A phenylalanine sits in the middle of the binding site on this bacterial four-helix bundle protein, offering a flat, oily ring amid charged neighbours. Facing it is a 63-residue helical minibinder. Nothing here has been measured: every structure and every outcome is a prediction.

The target sequence is: MMQAKFEDLEIYQLAERLSDLVWDIVIKWDSFSRNTVGKQYVEAVDSVGSNISEGYGRGSFPDRSRFAKISRGSLFETVHWTKKSQRRNLLTDKEFNDIFEIIDILLPKLSSYINYLDENSKKKKSK

The starting binder is: GKWKKILDMMFKFIENNEVTEETMEKEYEAIKEKFKNDPEAKVSKETFFEMMRQVGAKVKKHQ

This is the structural model for those sequences.
Amino acid sequence: MMQAKFEDLEIYQLAERLSDLVWDIVIKWDSFSRNTVGKQYVEAVDSVGSNISEGYGRGSFPDRSRFAKISRGSLFETVHWTKKSQRRNLLTDKEFNDIFEIIDILLPKLSSYINYLDENSKKKKSK
Amino acid sequence: GKWKKILDMMFKFIENNEVTEETMEKEYEAIKEKFKNDPEAKVSKETFFEMMRQVGAKVKKHQ
């Protein structure tokens, strides 16, 4: 029951779309790139969604906010690896733009979610 | 989009500058002015500082 609710979150759906996109790109890279940049990139982007789902299962607003902030940190790390992958010619212009189309929507929505959780942390206790 | 541009500014700022409350405030005002006509680019100073600290941590970790 509670697990199905986090899958309904738009931020979770966007994070999973980003994870799938990065995966589909990275698996086509040569072995050296996959095992260096690719490993870090996939780990970072997968952490965005996993931390959203982890926080959603927490009982208190402060704990939910903490994990949502960890997720946003992972999203910034994903941006780091996206920029580095571009500099190393591991992304086409289309791939780079497709990644940022998702990030352009996800980052502000995740930040709004964090603000919502922080505001509720000040007003009332989660069960 | 606009957040790609903001992220570019944030990452470049962190790579080229010492991150203090004073320098972050100057950067916030620069971003605020650049995107003043875009309501979806609006972010509070508190949220922006938090994001800058998060970006800074990730940039330094991978230097």
């Amino acid at each position: 029951m509670m697990q199905a609710k986090f899958e309904d979150l738009e931020i979770y759906q966007l994070a999973e779309r980003l994870s799938d996109l990065v995966w589909d790109i990275v698996i086509k890279w040569d072995s050296f790139s996959r095992n260096t940049v690719g490993k870090q990139y996939v780990e970072a982007v997968d952490s965005v969604g996993s931390n959203i789902s982890e926080g959603y299962g927490r009982g208190s607003f402060p704990d939910r906010s903490r994990f949502a902030k960890i997720s946003r940190g992972s999203l910034f790390e994903t941006v780091h690896w996206t920029k580095k992958s571009q500099r190393r010619n591991l992304l086409t212009d289309k791939e780079f733009n497709d990644i940022f189309e998702i990030i352009d929507i996800l980052l502000p929505k995740l930040s709004s979610y964090i603000n919502y959780l922080d505001e509720n942390s000040k007003k009332k206790k989660s069960k | 989009g606009k957040w790609k541009k903001i992220l570019d500014m944030m990452f470049k700022f962190i790579e080229n500058n010492e991150v203090t409350e004073e320098t972050m405030e100057k950067e916030y005002e620069a971003i605020k002015e650049k995107f003043k006509n875009d309501p979806e680019a609006k972010v509070s100073k508190e949220t922006f500082f938090e994001m800058m600290r998060q970006v800074g941590a990730k940039v330094k970790k991978h230097q």

That ring is the target's Phe76, and the binder's first and third helices both rest against it. Each design below mutates the incumbent, meaning the best binder so far.

## Leu7Tyr

Leu7, in the binder's first helix, nestles against target Phe76 and Leu107. Does the Leu7Tyr variant hold on more tightly? Seemingly not; its predicted grip loosens sharply. No reliable bound arrangement emerges, perhaps because a bulky ring with a polar tip fits poorly where leucine sits.

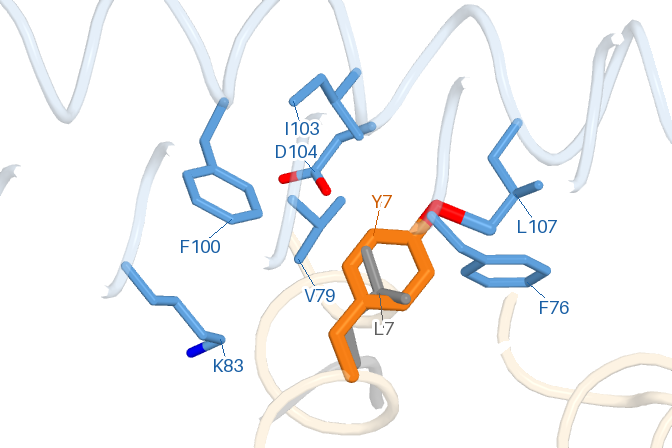
Leu7Tyr, with the old side chain gray, the new one orange, and target residues including Phe76, Val79 and Leu107 blue. The close-ups each come from a single predicted structure, whose polar contacts are dashed; the text counts only contacts that most of the models share.

## Trp3Ile/Glu50Ile

Binder Trp3 covers target Asp104, Leu107 and Pro108, while binder Glu50 forms salt bridges with target Lys69 and Arg72. Is Trp3Ile/Glu50Ile a better binder, a worse one, or equivalent? A far worse one, by prediction, with no convincing placement on the target. Losing a broad ring or losing the charge pairing could each be responsible.

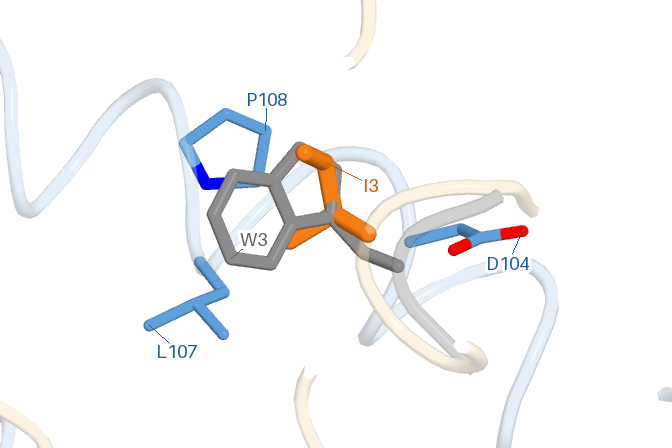
Trp3Ile, overlaid on the earlier pose, beside target Asp104, Leu107 and Pro108.

## Lys2Arg/Phe48Met

Binder Lys2 only grazes target Asp104, and binder Phe48 makes no lasting contact. Does Lys2Arg/Phe48Met disrupt association? No, association is predicted to improve, and this becomes the incumbent. Arg2 still just brushes Asp104 and Met48 stays off the interface, so the contacts leave the gain unexplained.

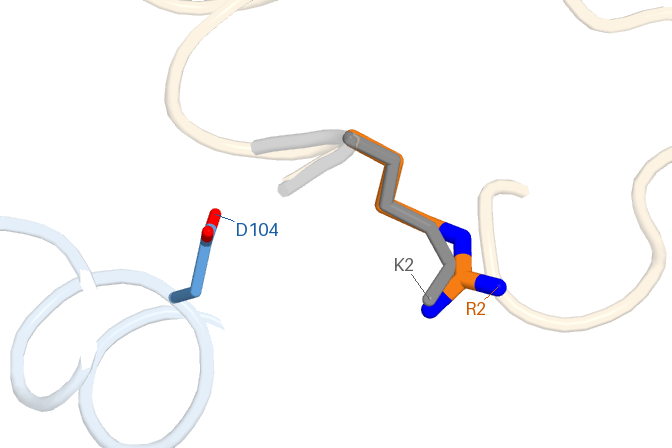
Lys2Arg beside target Asp104.

## Lys4Asp/Leu7Arg

Binder Lys4 lies along target Phe96 and Phe100, a helical turn from where Leu7 meets target Phe76 and Leu107. Before Lys4Asp/Leu7Arg goes on an order sheet, does it hurt binding? Yes, predicted binding suffers badly, and the complex has no dependable structure. Aspartate lacks lysine's long hydrocarbon stem and arginine brings charge to an oily patch, so both are plausible culprits.

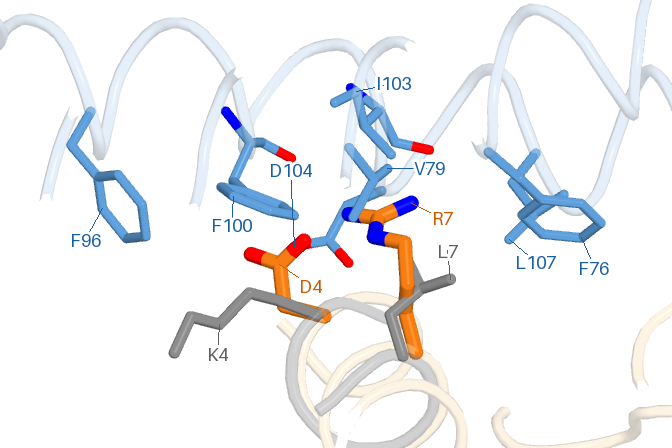
Lys4Asp/Leu7Arg, overlaid on the earlier pose, with target Phe76, Phe96, Phe100 and Leu107.

## Met51Ser/Gln54His

In the binder's third helix, Met51 leans on target Arg72 and Phe76. Binder Gln54 also touches Phe76, and hydrogen-bonds to Arg72 and the backbone of target Lys69. What does Met51Ser/Gln54His do to affinity? It lowers the predicted affinity steeply, leaving the binder's position uncertain. Serine may be too small to replace methionine, and histidine may not reach glutamine's partners.

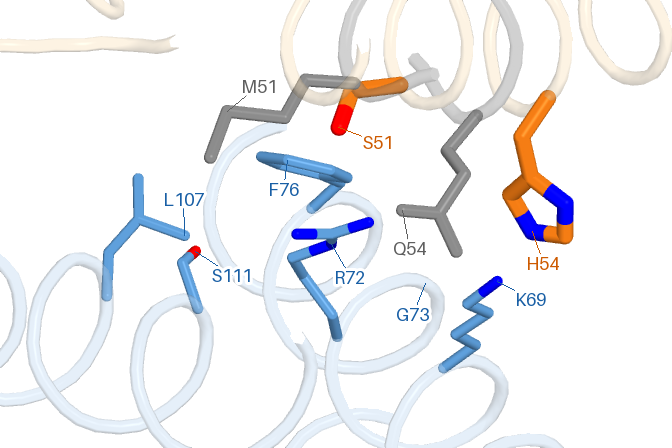
Met51Ser/Gln54His, overlaid on the earlier pose, with target Lys69, Arg72 and Phe76.

## Ile14Ala

Ile14, in the binder's first helix, has no regular partner on the target. Does the Ile14Ala variant hold on more tightly? Seemingly yes; its computed grip improves, and it becomes the incumbent.

Ala14 has no partner either. Elsewhere, binder Met51 now reaches target Leu107, and binder Glu50 stops leaning on target Lys69. The smaller side chain may let the helices settle differently.

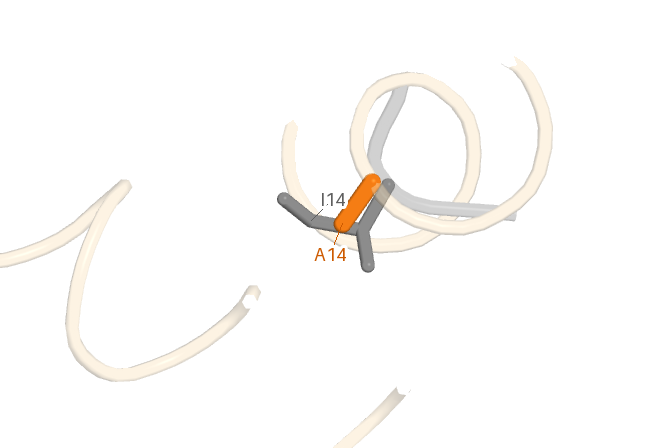
Ile14Ala, with no target residue near enough to draw.

## Gln54Val

Binder Gln54 combines hydrogen bonds to target Lys69 and Arg72 with contact on Phe76. Is Gln54Val alone better, worse or equivalent? Much worse, according to the prediction. Valine still touches Phe76 but makes neither hydrogen bond, and binder Met51 loses contact with Arg72. Covering the ring is apparently not enough without glutamine's polar amide.

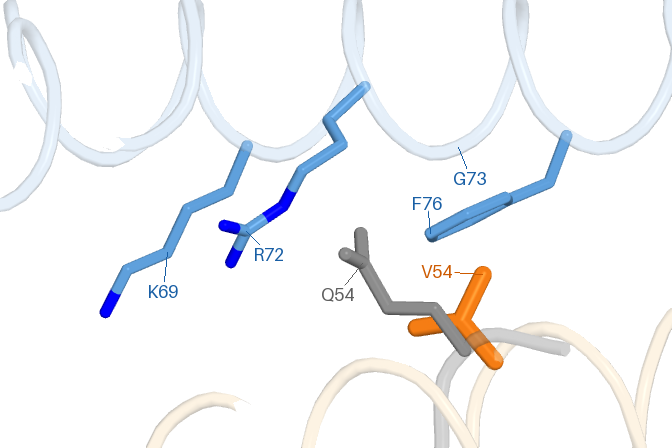
Gln54Val with target Lys69, Arg72, Gly73 and Phe76.

## Arg2Phe/Leu7Phe

Binder Arg2 skims target Asp104, while binder Leu7 sits against target Phe76 and Leu107. Does Arg2Phe/Leu7Phe disrupt association? Yes, modelled association is severely disrupted, and no clear docking remains. The mutations cannot be separated here, but the resemblance to Leu7Tyr suggests that position 7 dislikes a ring even without a hydroxyl.

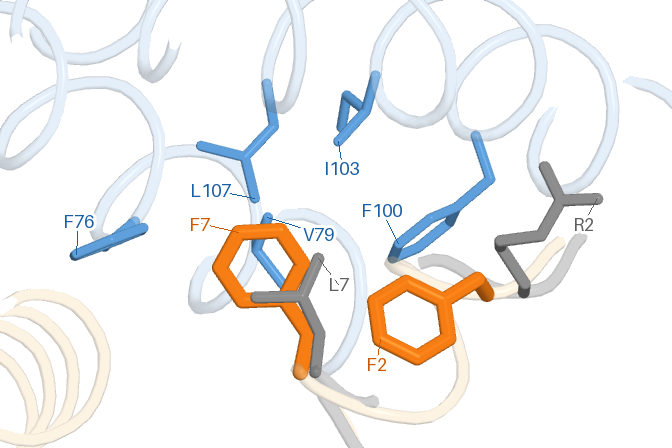
Arg2Phe/Leu7Phe with target Phe76, Val79, Phe100 and Leu107.

## Phe11Trp/Gln54Met

Binder Phe11 fits against target Phe76, Val79, His80 and Lys83, and binder Gln54 bonds to target Lys69 and Arg72. Would ordering Phe11Trp/Gln54Met cost any binding? Yes, binding is expected to suffer greatly.

Trp11 keeps the same neighbours. Met54 rests on Arg72 and Phe76 but makes neither hydrogen bond. That echoes Gln54Val and points to the missing amide, although the larger ring may contribute.

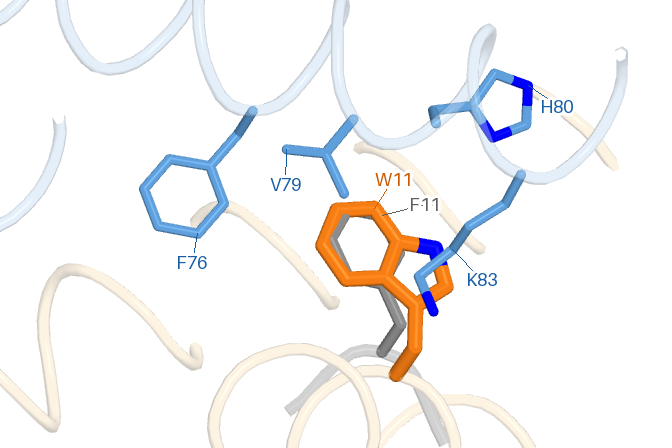
Phe11Trp with target Phe76, Val79, His80 and Lys83.

## Gln54Tyr

Binder Gln54 reaches past target Phe76 to bond with Arg72 and the Lys69 backbone. What does Gln54Tyr do to affinity? The computed affinity falls a long way, and no trustworthy complex results. Tyrosine can form hydrogen bonds, but its rigid ring probably puts the polar group in the wrong place.

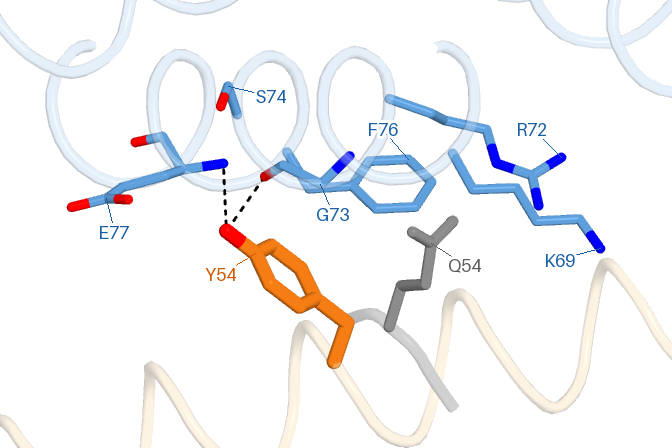
Gln54Tyr with target Lys69, Arg72, Gly73 and Phe76.

## Leu7Ala/Phe11Tyr/Lys61His

Binder Leu7 and Phe11 both touch target Phe76, and binder Lys61 pairs with target Glu77. Does Leu7Ala/Phe11Tyr/Lys61His hold on more tightly? Seemingly not; its predicted grip is far looser, with no well-defined bound position. A cavity left by alanine, an awkward hydroxyl and a lost salt bridge are all possible causes.

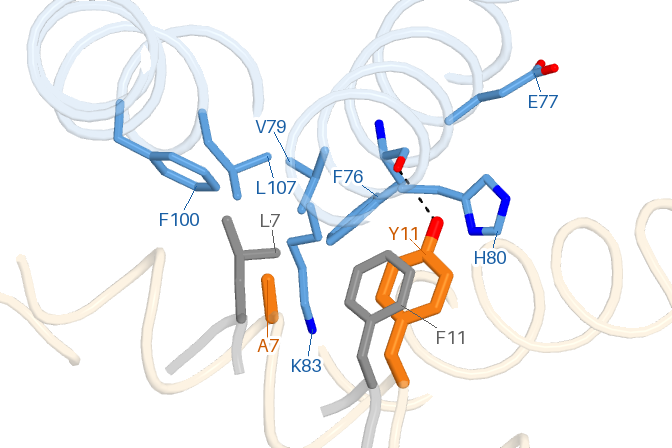
Leu7Ala/Phe11Tyr with target Phe76, Val79, His80 and Leu107.

## Trp3Val/Lys58His

Binder Trp3 spreads over target Asp104, Leu107 and Pro108. Binder Lys58 runs along target Gly73 and Phe76 to a salt bridge with Glu77. Is Trp3Val/Lys58His better, worse or equivalent? It is a far worse binder in the prediction.

Val3 touches the same residues, with a much smaller side chain and without the backbone hydrogen bond to Asp104. His58 leaves Gly73 and Phe76 and trades the salt bridge for a hydrogen bond to target His80. Either change could account for the drop.

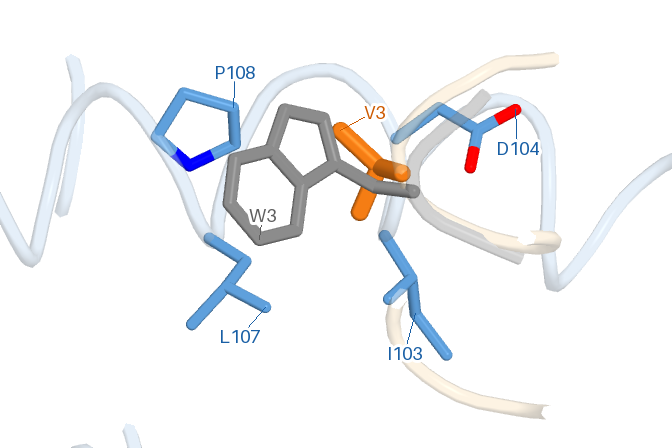
Trp3Val with target Ile103, Asp104, Leu107 and Pro108.

## Ala30Ile

Ala30 lies in the binder's second helix, off the interface. Does Ala30Ile disrupt association? No, predicted association is essentially unaffected, and the incumbent stays. Ile30 finds no lasting contact either, which probably explains the indifference.

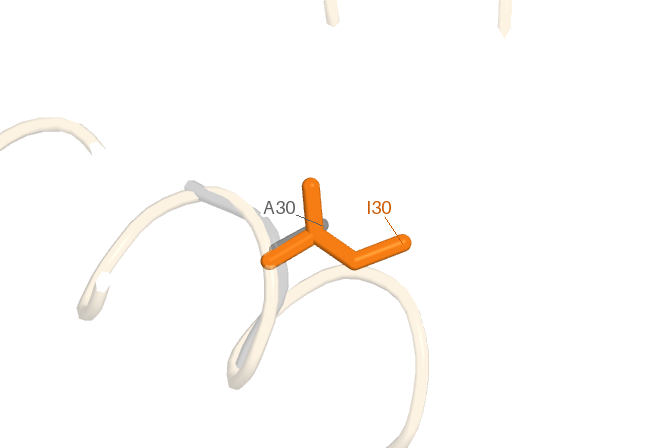
Ala30Ile, with no target residue near enough to draw.

## Lys4Val/Val43Met/Thr47Asp

Binder Lys4 lies on target Phe96 and Phe100, binder Val43 sits in a loop without a target partner, and binder Thr47 hydrogen-bonds to target Asn115. Does Lys4Val/Val43Met/Thr47Asp hurt binding? Yes, predicted binding suffers, though less than in the earlier losses.

Val4 keeps Phe100 but loses Phe96, Met43 brushes target Ser111, and Asp47 preserves the Asn115 bond. Binder Gly1 also loses its backbone bond to target Asp104. The thinner contact or the added negative charge may be to blame.

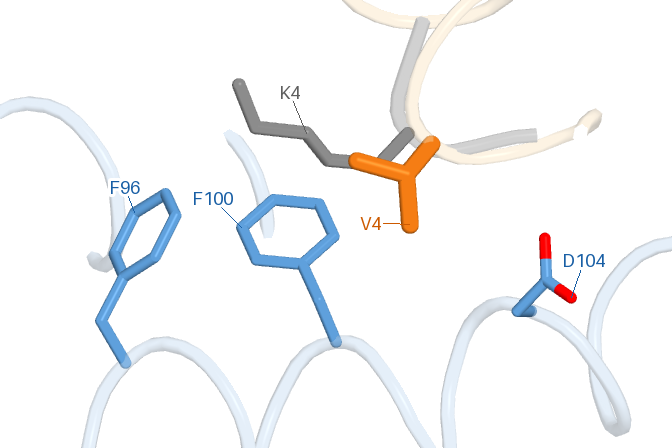
Lys4Val with target Phe96, Phe100 and Asp104.

## Arg2Val/Leu7Ile/Met51Leu

Binder Arg2 hardly reaches target Asp104. Binder Leu7 and Met51 both touch target Phe76 and Leu107, and Met51 also meets target Arg72. What does Arg2Val/Leu7Ile/Met51Leu do to affinity? It raises the predicted affinity, and all three mutations are carried forward.

Val2 makes a backbone hydrogen bond to Asp104. Ile7 keeps Leu107 and swaps Phe76 for target Val79, while Leu51 retains Arg72 and Phe76. Binder Met10 now meets Phe76 and binder Gln54 leans on Arg72, though binder Glu50 loses its salt bridge to target Lys69. Reshaping oily side chains at similar size may give a snugger fit, but no single mutation can claim the credit.

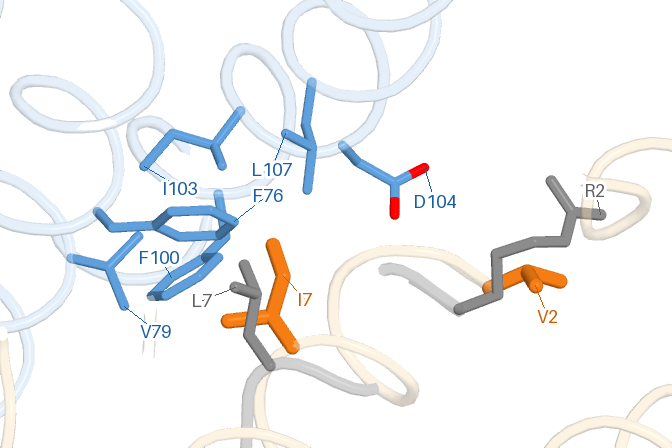
Arg2Val/Leu7Ile with target Phe76, Val79, Asp104 and Leu107.

## Lys4Leu/Leu51Met/Lys58Val

Binder Lys4 contacts target Phe96 and Phe100, binder Leu51 contacts target Arg72 and Phe76, and binder Lys58 pairs with target Glu77. Does Lys4Leu/Leu51Met/Lys58Val hold on more tightly? Seemingly not; its modelled grip stays similar, so the incumbent remains.

Leu4 gives up Phe96, and Val58 touches target Phe76, Glu77 and His80 without a salt bridge. Binder Gly1 and Val2 lose their bonds to target Asp104. In return, Met51 regains target Leu107 and binder Glu50 pairs with target Lys69 again, so gains and losses may cancel.

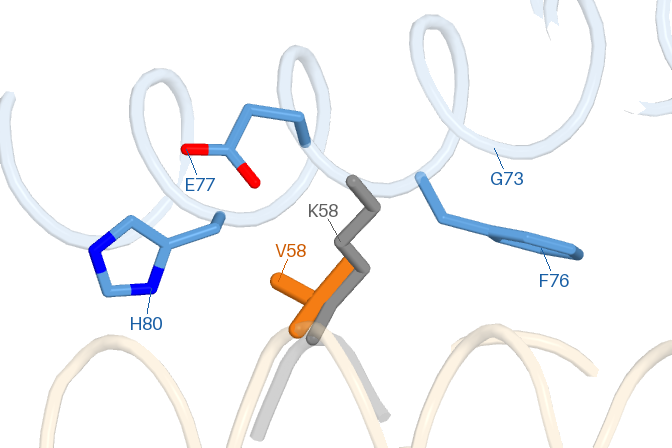
Lys58Val with target Gly73, Phe76, Glu77 and His80.

## What this target wants

The best design overall carries Lys2Val/Leu7Ile/Ile14Ala/Phe48Met/Met51Leu relative to the start. It is predicted to bind far better, with a confidently modelled interface.

Its sequence is: GVWKKIIDMMFKFAENNEVTEETMEKEYEAIKEKFKNDPEAKVSKETMFELMRQVGAKVKKHQ

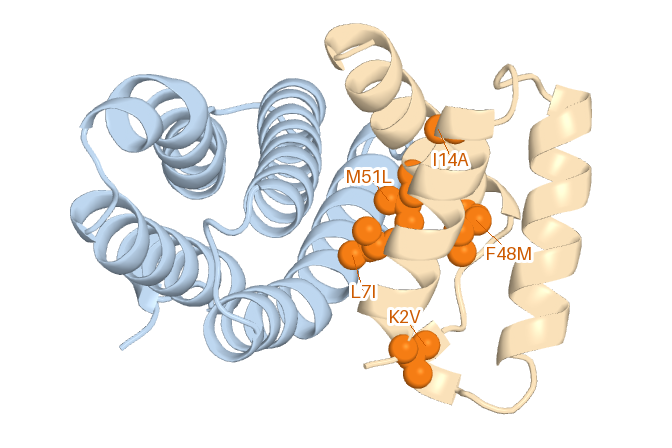
The final complex, with the target pale blue, the binder pale orange, and side chains that differ from the start as orange spheres.

The predictions favor a closely fitted hydrophobic cover over target Phe76, Val79 and Leu107. Binder position 7 does best with a medium aliphatic side chain, leucine or isoleucine, and every design with a ring, a charge or alanine there fares far worse. Position 51 accepts leucine or methionine, while binder Met10, Phe11 and Val55 help surround Phe76. Tryptophan looks preferable at position 3 and phenylalanine at 11, although both are only ever replaced alongside other mutations.

The clearest polar preference is binder Gln54, whose amide bonds to target Arg72 and the Lys69 backbone. Valine and tyrosine each carry a large predicted penalty there, as do the designs containing histidine or methionine. Around the rim, the binder's first four residues offer their backbone to target Asp104, and binder Asp8, Thr47 and Glu50 meet target Lys83, Asn115 and Arg72 respectively. Binder Lys58, Lys61 and His62 gather around target Glu77, though the Lys58 salt bridge appears dispensable in at least one combination.

On this computed evidence, keep the glutamine and the tryptophan, avoid crowding, hollowing out or charging the oily centre, and remember that positions off the interface, such as 14, can matter too.